A binder for this site on a cAMP phosphodiesterase from Synechococcales had to cover a chemically mixed, largely helical surface, where methionine, leucine and phenylalanine lay among small alanines and threonines and near several charged side chains. The problem was to bury the nonpolar parts without crowding the helices or stranding a charge away from water.

The target sequence was: MSQLNSKAFFWLSAASLQASVILGGAALAPSAVAQSNSPTPVTKNELLTYSSMSVVTFCEARSLDVEFVKAVRVGIAAEVFTVFQKHGGKAAELKTPLDEKQFIASSQFRLVGNALRACPKFVPDEQKKKFDTMLEQIKKNNQ

The starting design, a 74-residue minibinder with three helices, was: SIEERLTEEVVDEMYALYKALTAESGYLSPLAIEIIVQASASFLKLKGQDPKAIKRIIKKAEKKLIKKLEAEAQ

Predicted structure:
């Protein structure tokens, strides 16, 4: 227990340092910092790992009483950041770059589906109905 | 090793969560810290790690993350 308290103080110190970098980083995050060299495209296995992290992040946020819509945004945030920053928005199995809006939408849909399996109590019935309806439409369109 | 691979995955995910959560609020809140730590622990549990291994991996990942953030601040 004291180790966790020490880690909390340690993280707060790191956050203070990163807060200074974030202010400068926000100013430095112009397109000029973009990974124009050759970031490695994201692999299918990496996407599965990021999706796993997204669902556990969502479930933990909900357990801490974060509202559903905000918990979905928090859940996919790291996945979206990593795919577009670390991997340059490129997937190894695709010839064209990922569209960010389409990736966000698919990640949100995938997250809700995974959450219905991993932590169903944290997905309101209204949202489950919306997911089931959308899933049926996708199945019909792919036939 | 498996533990070393998981440590690097956790560092990467902690970093991504840190960047995403601080970009929205401008600082790392206690709630954001708790989300990052709990999500990492739950991820490692899904990967079959026992509580002792989870604590070891998170401790190592936090140290590596701090070094990474300090290097960025330079």
């Amino acid at each position: 227990m004291s180790q966790l308290n020490s880690k909390a103080f340690f993280w707060l110190s790191a956050a203070s340092l990163q807060a200074s970098v974030i202010l400068g980083g926000a100013a430095l995050a112009p397109s000029a910092v973009a990974q124009s060299n050759s970031p490695t495209p994201v692999t299918k296995n990496e996407l599965l790992t990021y999706s796993s992290m997204s669902v556990v992040t969502f479930c933990e946020a909900r357990s801490l009483d974060v509202e559903f819509v905000k918990a979905v945004r928090v859940g996919i945030a790291a996945e979206v950041f990593t795919v577009f920053q670390k991997h340059g928005g490129k997937a190894a199995e695709l010839k064209t770059p990922l569209d960010e809006k389409q990736f966000i939408a698919s990640s949100q849909f995938r997250l809700v589906g995974n959450a219905l399996r991993a932590c169903p109590k944290f997905v309101p019935d209204e949202q489950k109905k919306k997911f089931d309806t959308m899933l049926e439409q996708i199945k019909k369109n792919n036939q | 090793s498996i533990e070393e691979r998981l440590t690097e995955e956790v560092v990467d995910e902690m970093y991504a969560l840190y960047k995403a959560l601080t970009a929205e609020s401008g600082y790392l809140s206690p709630l954001a810290i708790e989300i990052i730590v709990q999500a990492s622990a739950s991820f490692l549990k899904l990967k079959g790690q026992d509580p002792k291994a989870i604590k070891r991996i998170i401790k190592k990942a936090e140290k590596k993350l701090i070094k990474k953030l300090e290097a960025e601040a330079q």

All structures and changes in binding were computed, and none was checked by measurement. Each round mutated the best design so far and was judged against it, so mutated positions always belonged to the binder.

Round 1 tried S42R in helix 2, where the serine lay against target V56 and hydrogen-bonded to target E60. The mutation was predicted to weaken binding and was dropped. The variant could not be placed reliably, but a long arginine may have been unable to reproduce the close fit of the hydroxyl, even beside a carboxylate.

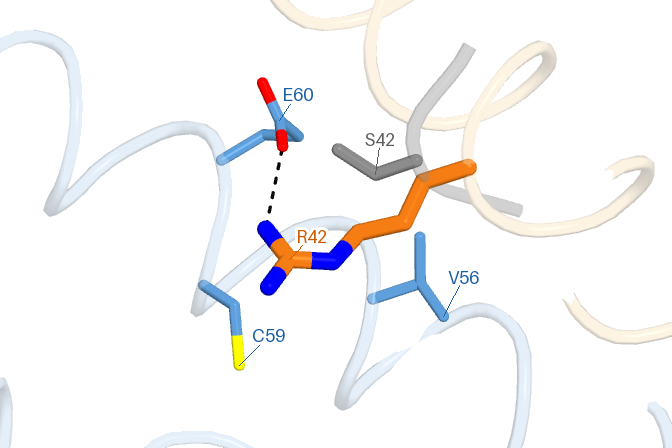
S42R near target V56, C59 and E60, with the old side chain in gray, the new one in orange and target residues in blue. Dashes in these pictures mark polar contacts in a single prediction; the description keeps to bonds found in a majority of the models.

In round 2, A39I replaced a helix 2 alanine that rested on target T57. Predicted affinity was far lower, and no dependable binding geometry emerged. Alanine lets helices approach closely, and a branched side chain probably needed more room than this spot offered.

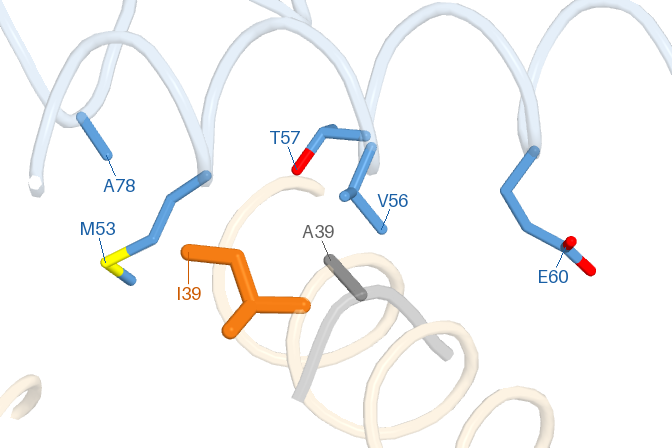
A39I with target M53, V56, T57, E60 and A78.

Round 3 made I33W, also in helix 2, at an isoleucine touching target W11 and L12. The calculation strongly disfavored it and left the binder's placement uncertain. The broad, rigid indole may have fitted poorly beside the target's own tryptophan.

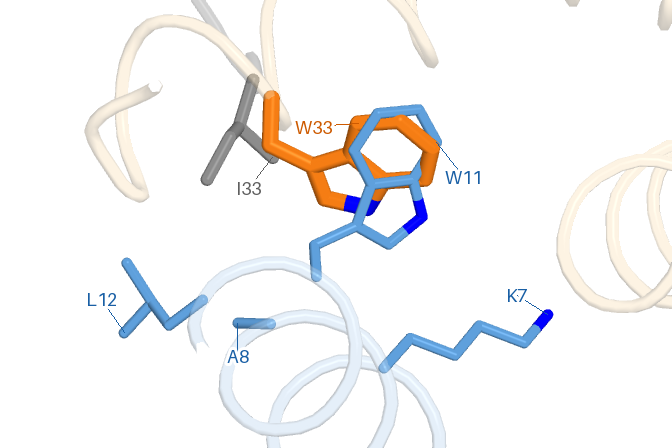
I33W, superimposed on the earlier pose, with target K7, A8, W11 and L12.

Round 4 tested I35M, where the helix 2 isoleucine sat against target A61. The modelled interface deteriorated sharply, with no trustworthy arrangement to inspect. Both residues are hydrophobic and similar in size, so isoleucine's branched, less flexible shape was perhaps what mattered.

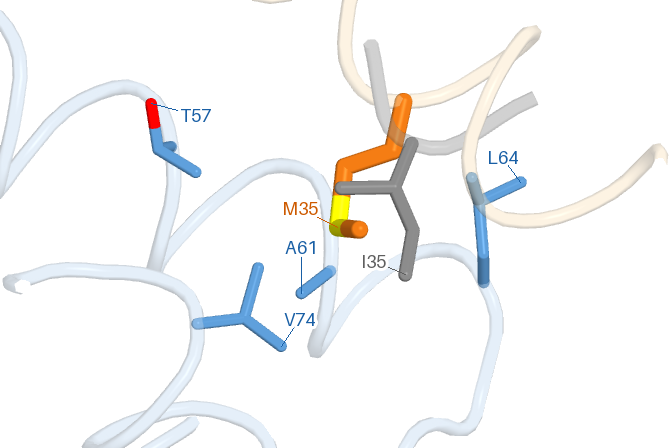
I35M among target T57, A61, L64 and V74.

Round 5 moved to helix 1 with A20E, at an alanine in contact with target A77. It was predicted to impair binding severely, and the starting design remained the best design so far. The complex was too uncertain to interpret, though in this background the glutamate may have lacked either room or a partner for its charge.

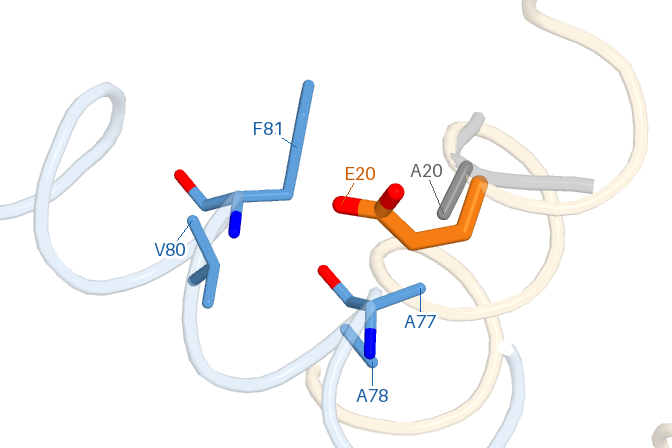
A20E, overlaid on the earlier pose, with target A77, A78, V80 and F81.

Round 6 introduced Q38R in helix 2, where the glutamine leaned on target E60. Predicted affinity was much higher, and this became the best design so far. The arginine kept that contact and reached target L64, while the binder shifted on the site. The new seating may have mattered more than any single contact of the arginine.

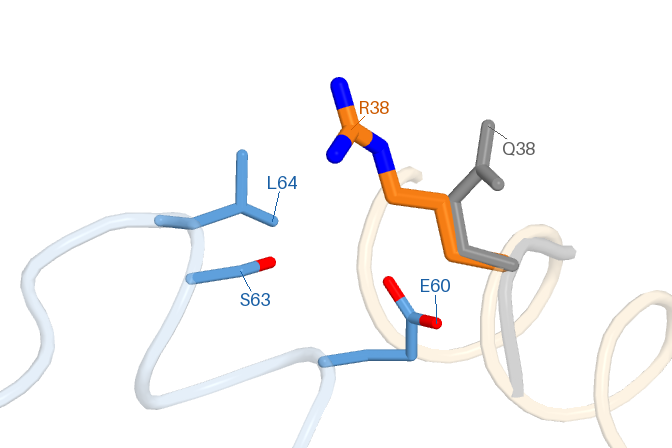
Q38R beside target E60, S63 and L64.

Round 7 combined D12E+A16I in helix 1. The aspartate had formed a salt bridge with target K86, and the alanine had touched target A78 and F81. The pair was heavily disfavored and was discarded. Binder E12 kept the bridge, and I16 added target T82 to the alanine's partners. Elsewhere, binder E24 paired with target R73, but binder Y15 lost target F81. The bulkier isoleucine may have disturbed the seating of helix 1, although neither mutation was tested alone.

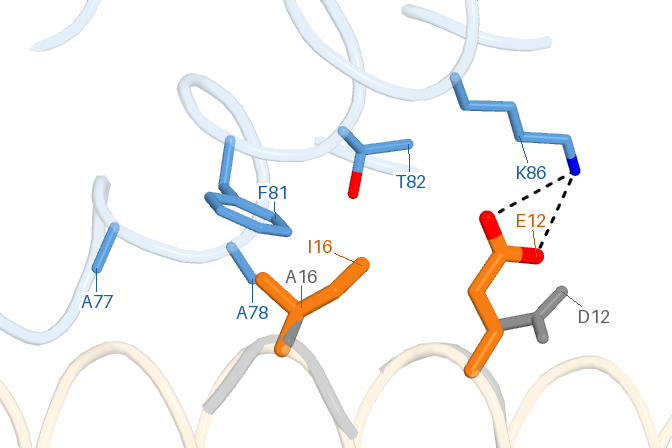
D12E+A16I with target A77, A78, F81, T82 and K86, the old binder aligned to the new pose.

Round 8 paired E9Q+V37L. The glutamate in helix 1 had only grazed target T49, and the valine in helix 2 had no consistent partner. The modelled interface improved, and both mutations were carried forward. Binder Q9 still only brushed that threonine, whereas L37 reached target K7 and W11. The added packing was a plausible cause, but removing the charge at position 9 could also have contributed.

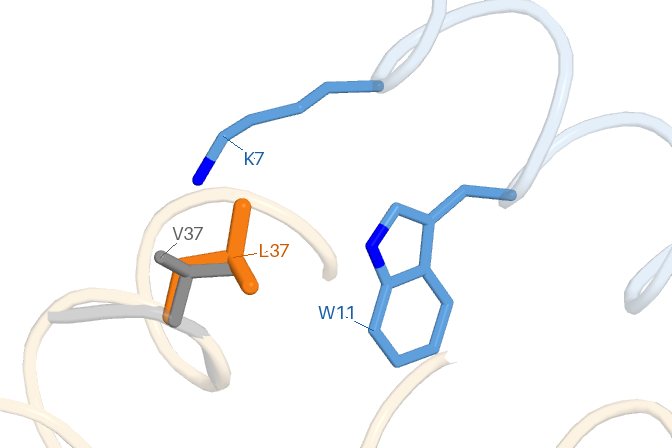
V37L with target K7 and W11, the old binder aligned to the new pose.

Round 9 tried L28F+A39R, changing a loop leucine that lay on target W11 and the alanine facing target T57. Binding was predicted to be much weaker, and the binder found no reliable position. Given round 2, crowding at position 39 seemed likely, though the phenylalanine could not be cleared of blame.

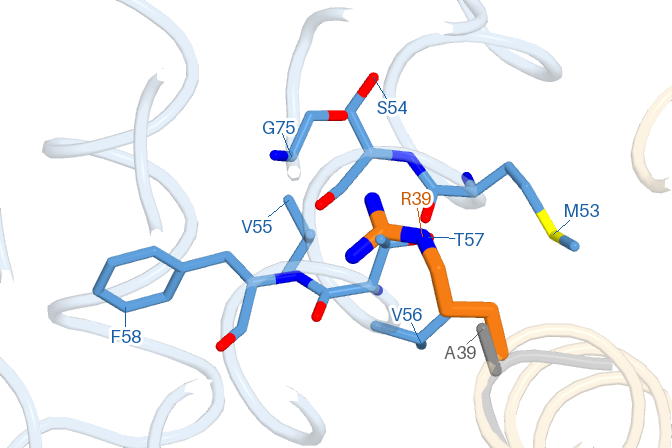
A39R, superimposed on the earlier pose, with target M53 through F58 and G75.

Round 10 made Y18F+R38H. The helix 1 tyrosine had packed against target A14 and Q18 and hydrogen-bonded to their backbone, while the arginine had spanned target E60 and L64. The calculation strongly disfavored the pair. Binder F18 touched target W11, A14, A15 and Q18 but had no hydroxyl for those bonds, and binder H38 hydrogen-bonded to target E60 without reaching L64. Binder S42 moved its packing from target V56 to E60, and binder F43 and L46 lost target T49 and V56, respectively. Either the missing hydroxyl or a loosened helix 2 could have been responsible.

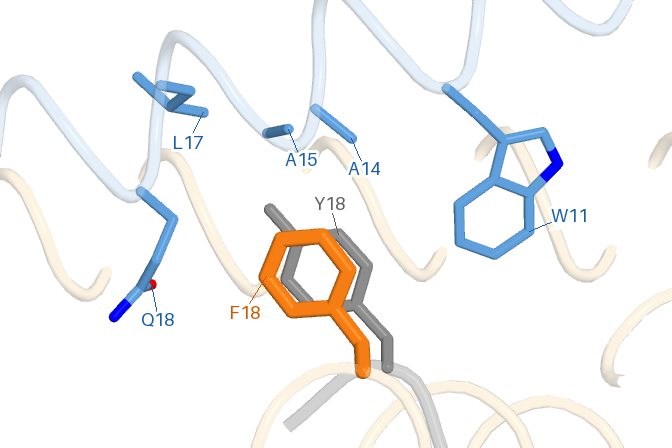
Y18F with target W11, A14, A15, L17 and Q18.

In round 11, E13L replaced a helix 1 glutamate lying against target M53. It was predicted to strengthen binding and joined the best design so far. The leucine kept the methionine contact, which binder Q9 now shared. Binder L17 moved from target A78 to T57, binder A16 also lost A78, and binder Y18 gave up its hydrogen bond to target Q18. A nonpolar side chain probably suited the methionine better than a carboxylate, which is costly to shield from water.

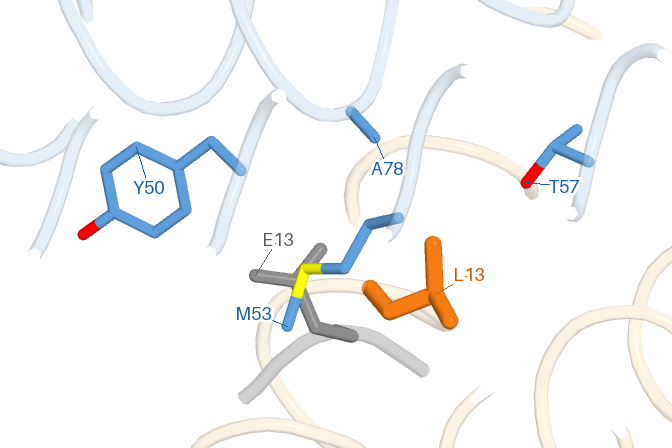
E13L with target Y50, M53, T57 and A78.

Round 12 tested K19N+L21V in helix 1, where the lysine had rested on target F81 and the leucine on target V74. Predicted affinity was essentially unchanged, so neither was kept. The asparagine preserved its contact, the valine scarcely reached its partner, and binder T22 and I66 picked up contacts with target Q18 and with target A14 and L17, respectively. Small gains and losses may have cancelled.

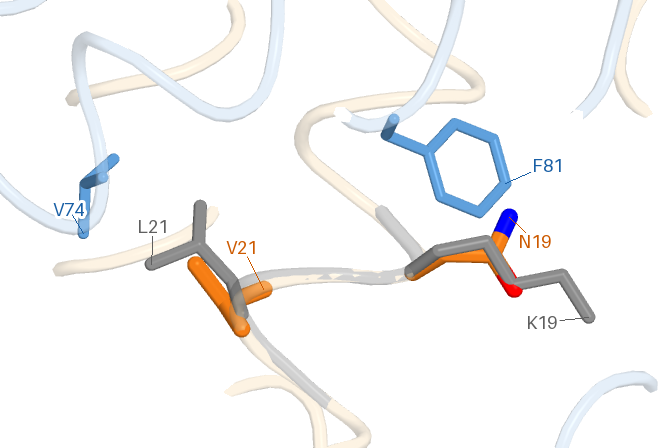
K19N+L21V with target V74 and F81, the old binder aligned to the new pose.

Round 13 combined L13F+A39I, at the leucine on target M53 and the alanine on target T57. The modelled interface deteriorated greatly. Binder F13 added target A78, and binder I39 added target V56 and E60, but the whole binder shifted. Its Q9, L17 and L21 lost target M53, T57 and V74, respectively, although its L17 and I35 found other contacts. Bulk at position 39 was again the likelier cause, with the phenylalanine's share unknown.

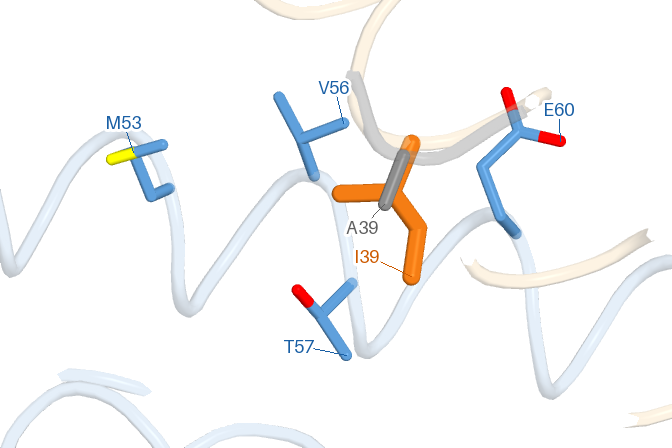
A39I with target M53, V56, T57 and E60, the old binder aligned to the new pose.

Round 14 applied A20E to the current background, in which the alanine only skimmed target L28 and A77. The calculation showed no clear preference, and alanine stayed. The glutamate formed a salt bridge with target R73 and lay against target V74 and A77. The contrast with round 5 suggested that the intervening mutations had made this position more accommodating, with the bridge perhaps just repaying the cost of desolvation.

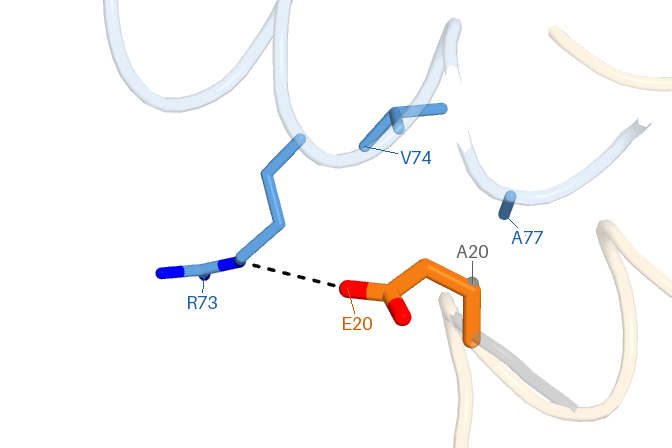
A20E with target R73, V74 and A77, the old binder aligned to the new pose.

Round 15 made L13V, at the leucine touching target M53. Predicted affinity was lower, and leucine was retained. Valine still met the methionine, so no lost partner explained the result, but the shorter side chain presumably covered it less well.

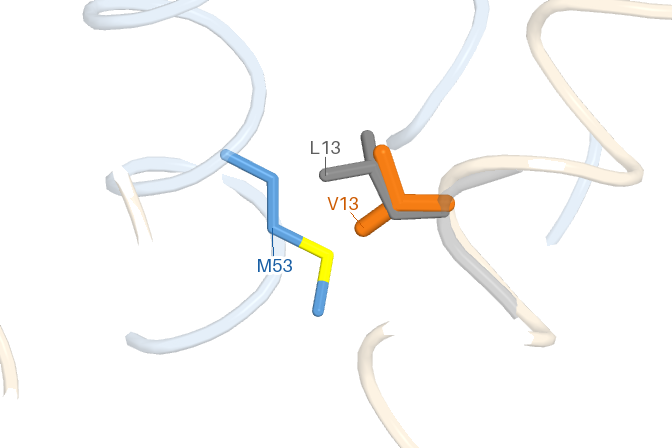
L13V with target M53, the old binder aligned to the new pose.

Round 16 tried L17A+L31V, at a helix 1 leucine on target T57 and a helix 2 leucine on target L64. Predicted binding held about level, and the pair was not adopted. The alanine had no lasting contact, the valine only a marginal one, and a salt bridge that binder R38 had by then formed with target E60 disappeared. Binder A16, A20 and A39 gained contacts with target A77, V74 and V56, respectively, which may have compensated.

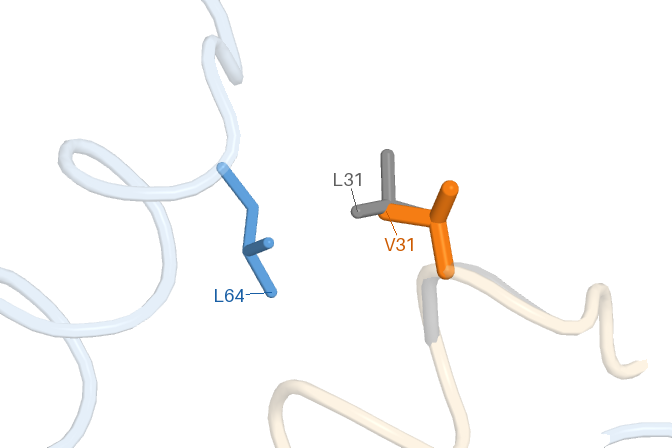
L31V with target L64, the old binder aligned to the new pose.

Round 17 paired E24D+L31K. The loop glutamate had lightly touched target R73, and the leucine had lain on target L64. The modelled interface was about as good as before, and the best design so far stood. The aspartate made a salt bridge with that arginine, while the lysine packed against target L64 and hydrogen-bonded to its backbone. Competition from water may have left these polar contacts with little net value.

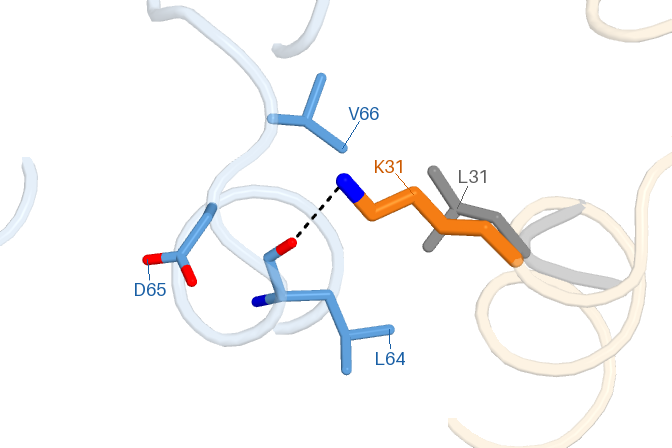
L31K with target L64, D65 and V66, the old binder aligned to the new pose.

Round 18 tested R38E, at the arginine that touched target E60 and L64 and formed a salt bridge with the former. Predicted affinity hardly moved, and arginine was kept. The new glutamate lay against target E60 despite their like charges. The bridge therefore seemed dispensable in this background, and the contacts did not explain why glutamate was tolerated when glutamine had earlier fared so much worse than arginine.

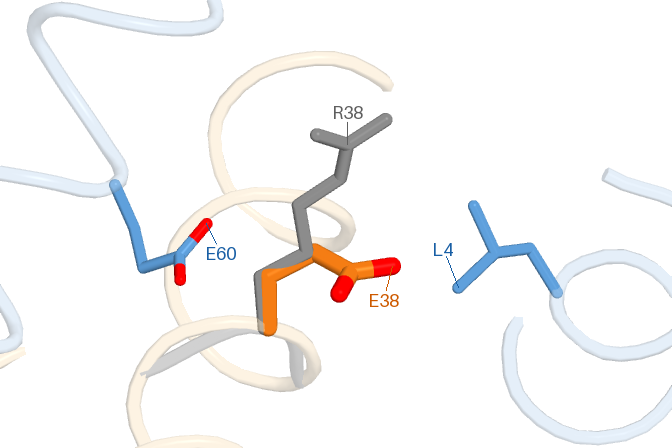
R38E with target L4 and E60, the old binder aligned to the new pose.

Round 19 made A39M, at the alanine against target T57. It was predicted to weaken binding greatly, and no reliable complex was obtained. Even a flexible, unbranched side chain was apparently too large, which pointed to size as the common problem at this position.

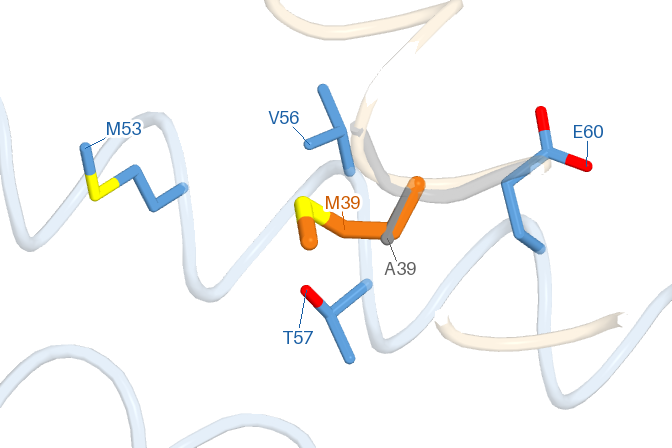
A39M, superimposed on the earlier pose, with target M53, V56, T57 and E60.

The best design overall came from round 11 and carried E9Q+E13L+V37L+Q38R. Its predicted binding was far better than that of the start, and its interface was modelled with confidence.

Its sequence was: SIEERLTEQVVDLMYALYKALTAESGYLSPLAIEIILRASASFLKLKGQDPKAIKRIIKKAEKKLIKKLEAEAQ

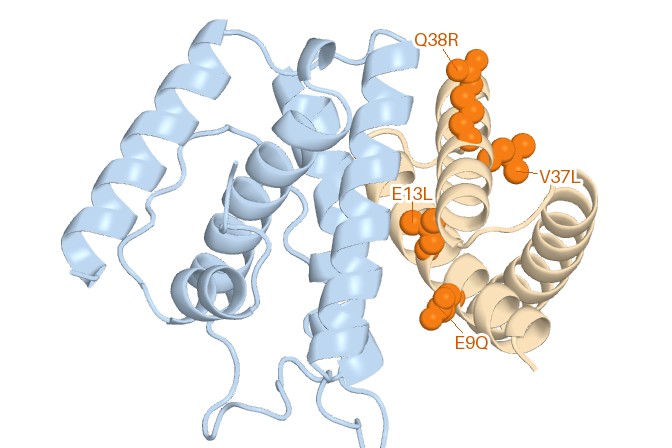
The final complex, with the target in pale blue, the binder in pale orange and side chains that differ from the start as orange spheres.

The predictions favored a binder that laid two helices closely against this target. On helix 1, Q9 and L13 covered target M53, with leucine preferred at 13 over glutamate or valine. Binder D12 paired with target K86, and binder Y15, A16 and K19 gathered around target F81. On helix 2, the calculation favored isoleucine at 35 against target A61, alanine at 39 against target T57 and serine at 42 hydrogen-bonded to target E60, while binder F43 covered target T49 and M53. Arginine at 38, beside target E60 and L64, gave the largest predicted gain, though its positive charge later appeared unnecessary. Binder Q9 and L37 were favored only as a pair, and L37 was not among the final model's main contacts.

Binder positions 17, 19, 21, 24 and 31 tolerated the paired substitutions tried, and added salt bridges to target R73 came with no predicted gain. The predictions argued most consistently against enlarging position 39, and also against tryptophan at 33, methionine at 35, arginine at 42 and the pairs D12E+A16I and Y18F+R38H, while glutamate at 20 depended on the background. Overall, they favored a close fit, with small residues where the helices met and a suitably sized nonpolar side chain over the target's methionine.